# A minibinder against a cupin type-2 domain-containing protein

The target was a cupin type-2 domain-containing protein from unclassified candidate division NC10.

Target sequence: MIVHISEVEGYEAPGELTRVLRFLVDAERTNMRKLTAVMLELEPGQKTHVASHPAEEIYIILEGHPLVRVGDEERTVGPETVLAIASNEPHQISAPEDKVRCFTVASDPPLVVEARRSWKRVK

Starting binder: MEEEIVDGVLIIREPVTYDTLEELEAFRDSLSAEAMKELGVPEENVIHNTEYYPDTDTYILITYFMDENGDVIRIITITGTKKPEQ

Folding the sequences together gives this model.
Amino acid sequence: MIVHISEVEGYEAPGELTRVLRFLVDAERTNMRKLTAVMLELEPGQKTHVASHPAEEIYIILEGHPLVRVGDEERTVGPETVLAIASNEPHQISAPEDKVRCFTVASDPPLVVEARRSWKRVK
Amino acid sequence: MEEEIVDGVLIIREPVTYDTLEELEAFRDSLSAEAMKELGVPEENVIHNTEYYPDTDTYILITYFMDENGDVIRIITITGTKKPEQ
């Protein structure tokens, strides 16, 4: 599968921690079951919850200047920054200044089937 | 405790109150052990995710149970709200 990110519909999380996720590579779109790739989009003022899970993740900041937390390290960073998130390491990303676009890859992540089924679809 | 079957996946939702994260994790481990026994799945087919929502001091502990193909067959979601201070 070869796809431009703009061709992939997003899912908008409801409520206070609203944000957009684009599921670029997952088991529903491909036969890939060991890796998932997701674009995370945060408008100014948006943030994620604090997450911890066995799946390892790599984040690459494509746009914006997020405040990022990985374990005990917390920094404001810019584009072309890479985050390495170890198994069960707590992590959070916020957009305090500008729009953030973050490409993520996760190892064998849990499916978000229930969560995104209830989410609004966006272009 | 609520139970629902969605697309062949049994989803169990357990709202509780908690004093400490350790207490909440122990409750999750107890429910997970019972589910593993019922399903006959090994620990390697069980994934624990944690979500923390600072504004409401709420934890959501989500446990996924997978078959030998890596397909999810059961989900247990524990929503932990902080006990009021006494």

All structures and outcomes here were predicted by computation, and none was checked by experiment.

## The end of strand 3 and its loop

The first candidate, D55->K, was predicted to reduce affinity. In the starting design, binder loop residue D55 only grazed target K47, whereas the lysine lay against target E16 and formed a salt bridge with it. New packing appeared elsewhere too, so the contacts did not explain the loss. The starting design remained the parent.

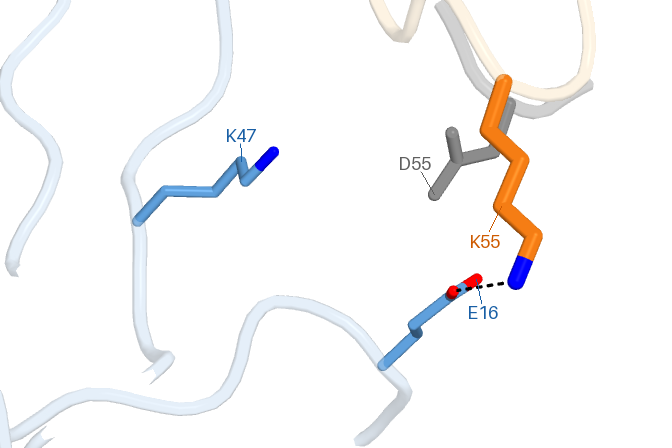
D55->K beside target E16 and K47, with the old side chain in gray, the new one in orange and target residues in blue. In every panel, a dashed line is a polar contact in that particular model; a bond that most other predictions lack is treated as absent in the text.

When the binder took on Y53->N, its predicted engagement with the target was enhanced. The strand 3 tyrosine had rested on target L17 and H49, and the asparagine kept L17. Target H49 gained a hydrogen bond from binder E51 and packing from binder I60, although binder Y52 lost its packing on target V50. Removing the bulky ring may have let its neighbors settle around the histidine. This candidate became the parent.

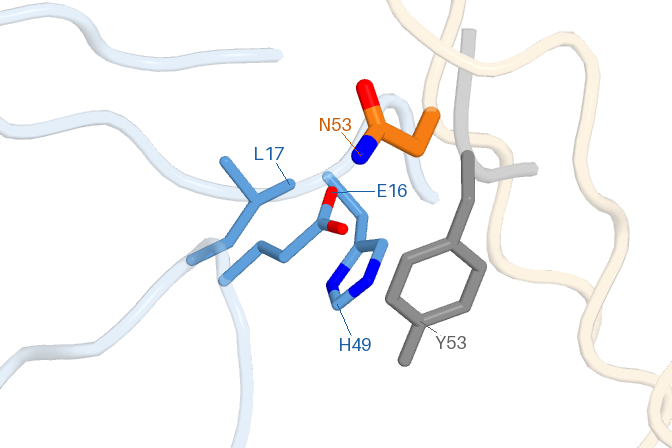
Y53->N with target E16, L17 and H49.

## The patch at target P110 and L111

With Y64->F, the computed affinity rose. In the parent, this strand 4 tyrosine only brushed target P110 and L111, but phenylalanine packed against both, and binder T56 also came to rest on target E16. A ring without a hydroxyl probably suited this nonpolar patch better, having no polar group to strip of water. The replacement was carried forward.

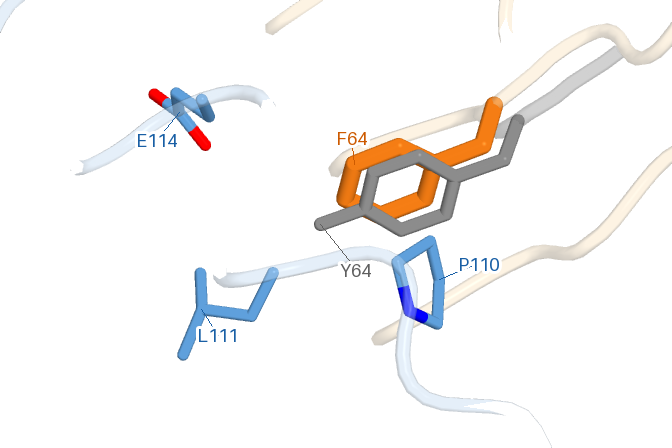
Y64->F with target P110, L111 and E114.

Once N49->I was made, the modelled interaction weakened. The strand 3 isoleucine kept the asparagine's contact with target H53 and also reached target L111. Despite some gains elsewhere, binder I47 and F64 both lost their packing on target P110, suggesting that the branched side chain disturbed the fit next door. N49 stayed.

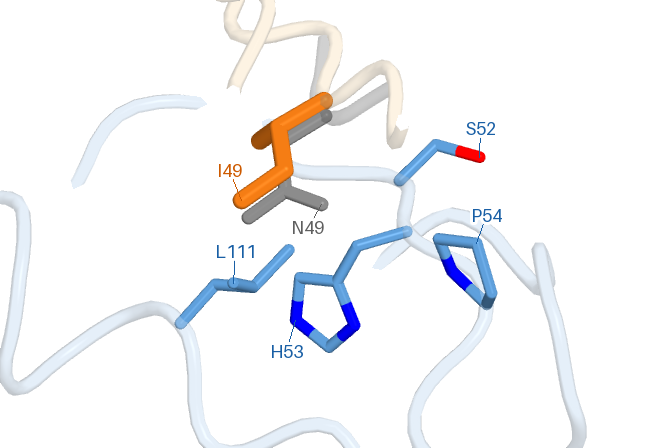
N49->I with target S52, H53, P54 and L111.

## The target's acidic E114 and D108

For the I75->D candidate, predicted affinity fell relative to the parent. Binder I75, on strand 5, had lain against target E114. Aspartate formed a salt bridge with target R117 but also put a negative charge close to E114. That repulsion and the lost packing plausibly outweighed the new pairing, and the replacement was dropped.

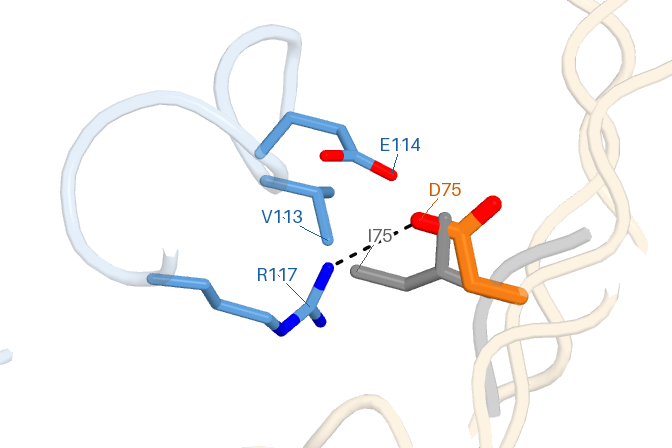
I75->D with target V113, E114 and R117.

M66->K came out as affinity-enhancing in the prediction. The strand 4 methionine had no stable partner on the target, while lysine made a salt bridge with target D108. The backbone of binder D7 also gained a hydrogen bond to target R117, though binder N53 no longer packed on target E16. A long, positive side chain seemed well placed to use the nearby carboxylate, and K66 joined N53 and F64 in the parent.

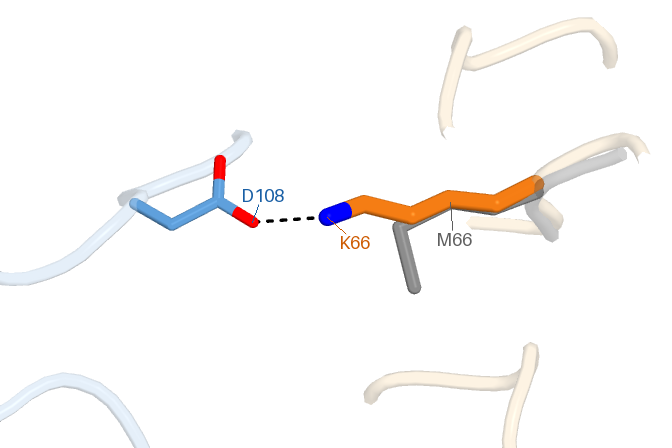
M66->K with target D108.

When the binder took on I75->L, its expected engagement was severely impaired. Leucine lay against target E114 just as isoleucine had, so the local contact did not explain so large a drop. Elsewhere, the hydrogen bonds from binder D7 to target R117 and from binder R13 to target S118 disappeared, along with the packing of binder I47 on target P110. The different branching may have shifted how the binder sat on the helix. I75 was retained.

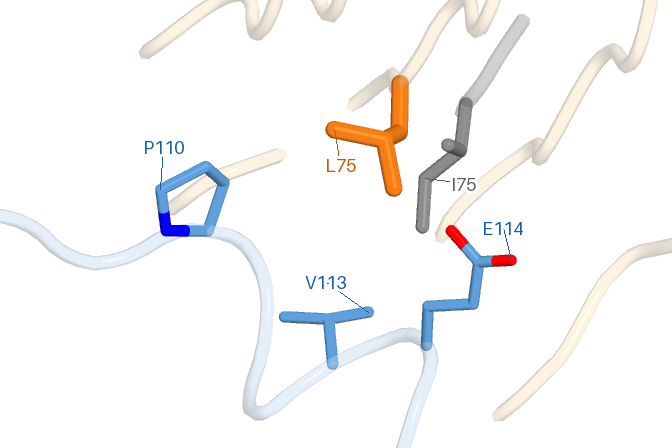
I75->L with target P110, V113 and E114.

## The stretch from target D108 to S118

With V9->Y, the modelled affinity fell. The strand 2 valine had packed against target R117, and tyrosine did the same while adding a hydrogen bond. Binder D7 gained a salt bridge to that arginine, but the backbones of binder V6 and D7 lost their hydrogen bonds to it, and V6 lost its packing too. The larger ring may have drawn R117 away from the backbone. The parent was unchanged.

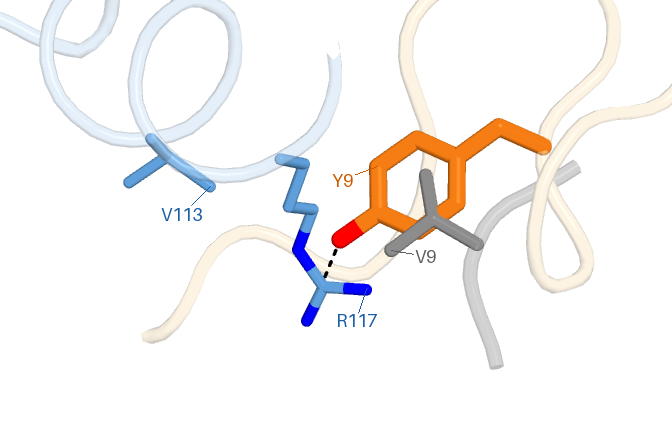
V9->Y with target V113 and R117, the old binder superimposed on the new pose.

Once K66->A was made, the predicted interaction was undermined. Alanine could not replace the salt bridge to target D108 and found no other lasting contact, and the hydrogen bonds from binder D7 and R13 to the target helix also went. Together with the earlier methionine, this pointed to the lysine's charge as the useful feature. K66 stayed.

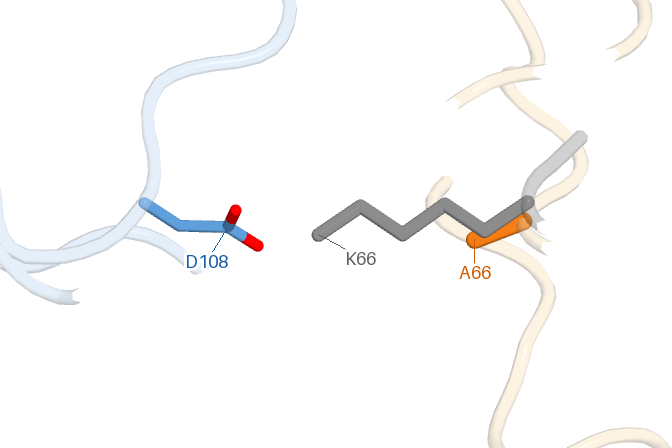
K66->A with target D108.

For the D7->M candidate, computed affinity dropped below the parent's. Binder loop residue D7 had held target R117 through a backbone hydrogen bond, whereas methionine only skimmed target E28 and R117. Binder R13 also lost its hydrogen bond to target S118. The side chain may have influenced how the loop presented its backbone, and the aspartate was kept.

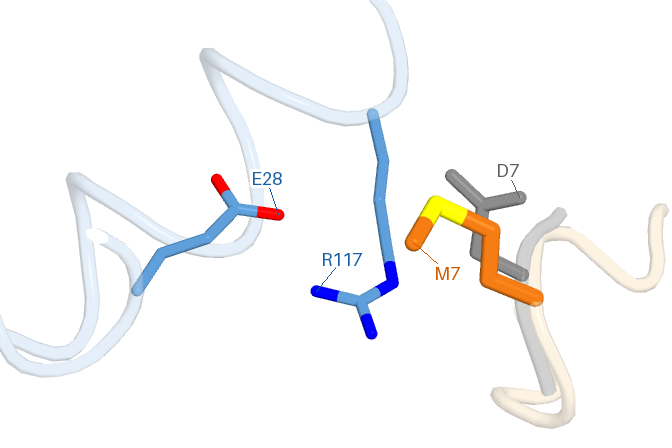
D7->M with target E28 and R117.

R13->E was predicted to be affinity-reducing. On strand 2, binder R13 had made a salt bridge with target E114 and a hydrogen bond with target S118. Glutamate gave up both for a salt bridge with target R117. This helix offered a partner for either charge, but the arginine's pairings were apparently worth more, and it remained in the parent.

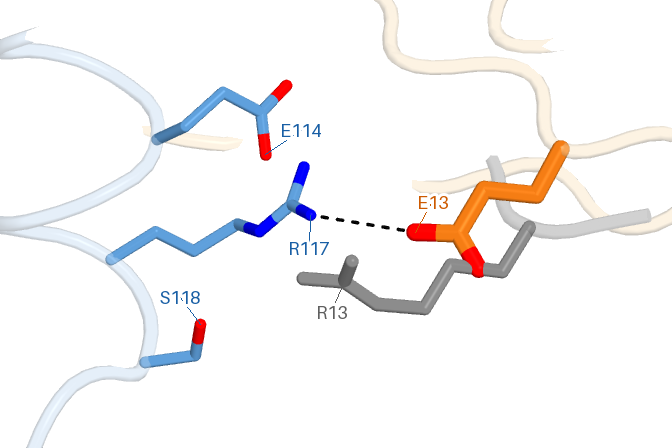
R13->E with target E114, R117 and S118.

## Along strand 4

When the binder took on F64->L, its modelled engagement was greatly impaired. Phenylalanine had covered target P110 and L111, while leucine made only glancing contact with target P109. Binder D7 and V9 also lost contacts with target R117, as did binder R13 with target S118. Nonpolar character alone seemed insufficient here, and the ring's reach and flat face probably helped seat the binder. F64 was kept.

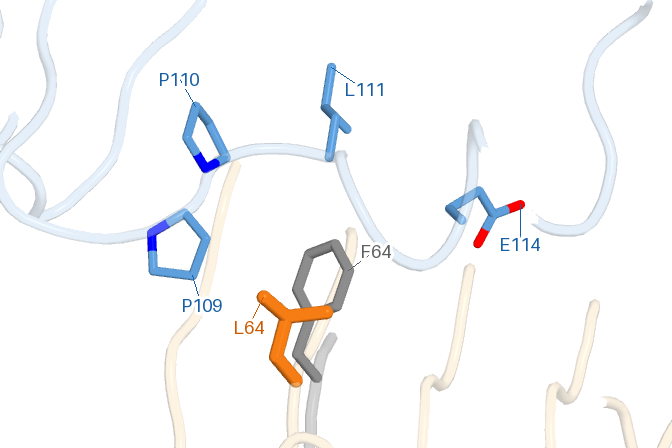
F64->L with target P109, P110, L111 and E114.

With T58->V, predicted affinity stayed about where it was. Threonine and the similarly shaped valine each made only marginal contact with target E16, which suggested that the hydroxyl contributed little. The replacement was not carried forward.

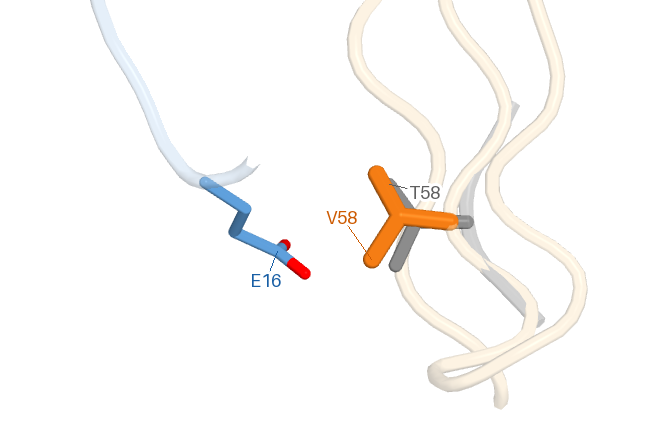
T58->V with target E16.

## The binder's first strands and target R117

Once I11->E was made, the computed interaction weakened. The strand 2 isoleucine had packed against target R117, but glutamate held no steady contact, despite its complementary charge. Binder D7 gained a salt bridge to R117, while the backbone hydrogen bonds from binder V6 and D7 were lost. The arginine seemed to need a nonpolar surface to lie on here, and I11 stayed.

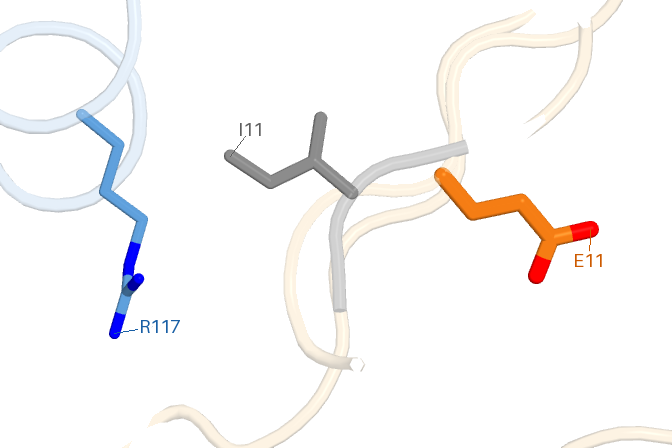
I11->E with target R117.

For the I11->R candidate, expected affinity fell relative to the parent. The new arginine traded packing on target R117 for a salt bridge with target E114. R117 also lost its packing with binder V9 and its hydrogen bonds to the backbones of binder V6 and D7. Both charges had thus fared worse than isoleucine, consistent with a need for nonpolar support, and the parent stood.

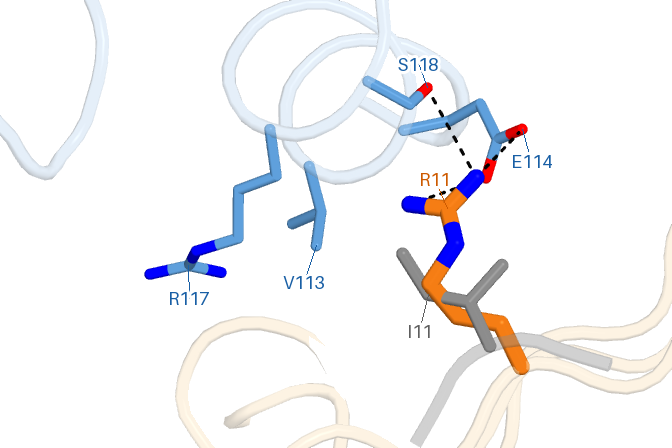
I11->R with target V113, E114, R117 and S118.

D7->E was predicted to be roughly affinity-neutral. Glutamate preserved the backbone hydrogen bond to target R117 and added packing against it, but came near the like-charged target E28, and binder R13 lost its salt bridge to target E114. Gains and losses may have cancelled, and D7 was retained.

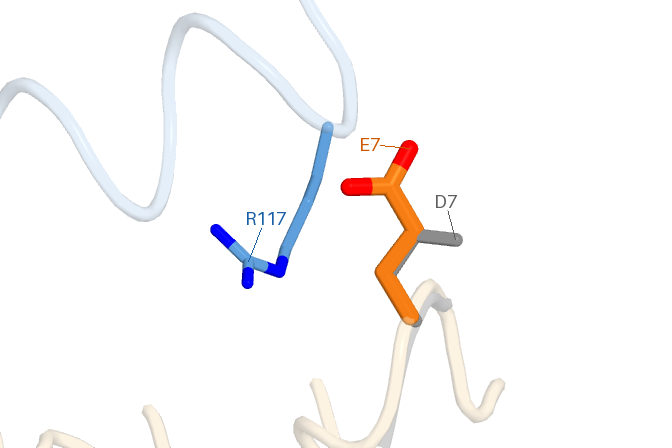
D7->E with target R117.

## The interface as a whole

The best design carried Y53->N, Y64->F and M66->K. It was predicted to be far better than the starting binder, and its interface was modelled with confidence.

Final binder: MEEEIVDGVLIIREPVTYDTLEELEAFRDSLSAEAMKELGVPEENVIHNTEYNPDTDTYILITFFKDENGDVIRIITITGTKKPEQ

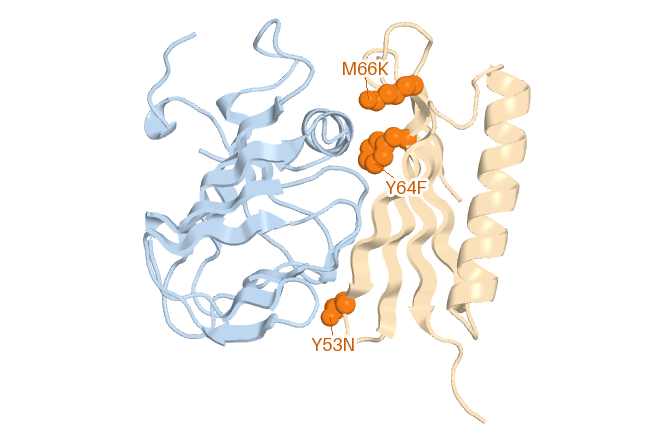
The final complex, with the target in pale blue, the binder in pale orange and the side chains that differ from the start as orange spheres.

In the final model, binder T50 and Y52 paired backbone to backbone with target S52 and V50, and binder D55 and D71 formed salt bridges with target K47 and R33. Beside the strand pairing, the predictions favored a compact asparagine over tyrosine at binder position 53, where it touched target L17 and hydrogen-bonded to target E16. On strand 4 they favored phenylalanine at 64 against target P110 and L111, and lysine at 66 opposite target D108.

Along the target helix, they favored isoleucine at binder position 75, arginine at 13 for target E114 and S118, and aliphatic side chains at 9 and 11 against target R117. Either acidic residue at binder position 7 preserved the backbone hydrogen bond to that arginine. The predictions argued most strongly against leucine at binder positions 64 and 75, and also against charge at 11, an acid at 13 or 75, tyrosine at 9, methionine at 7, isoleucine at 49 and lysine at 55. They favored a new salt bridge from the previously idle position 66, but not those gained at the cost of existing packing or hydrogen bonds on the helix.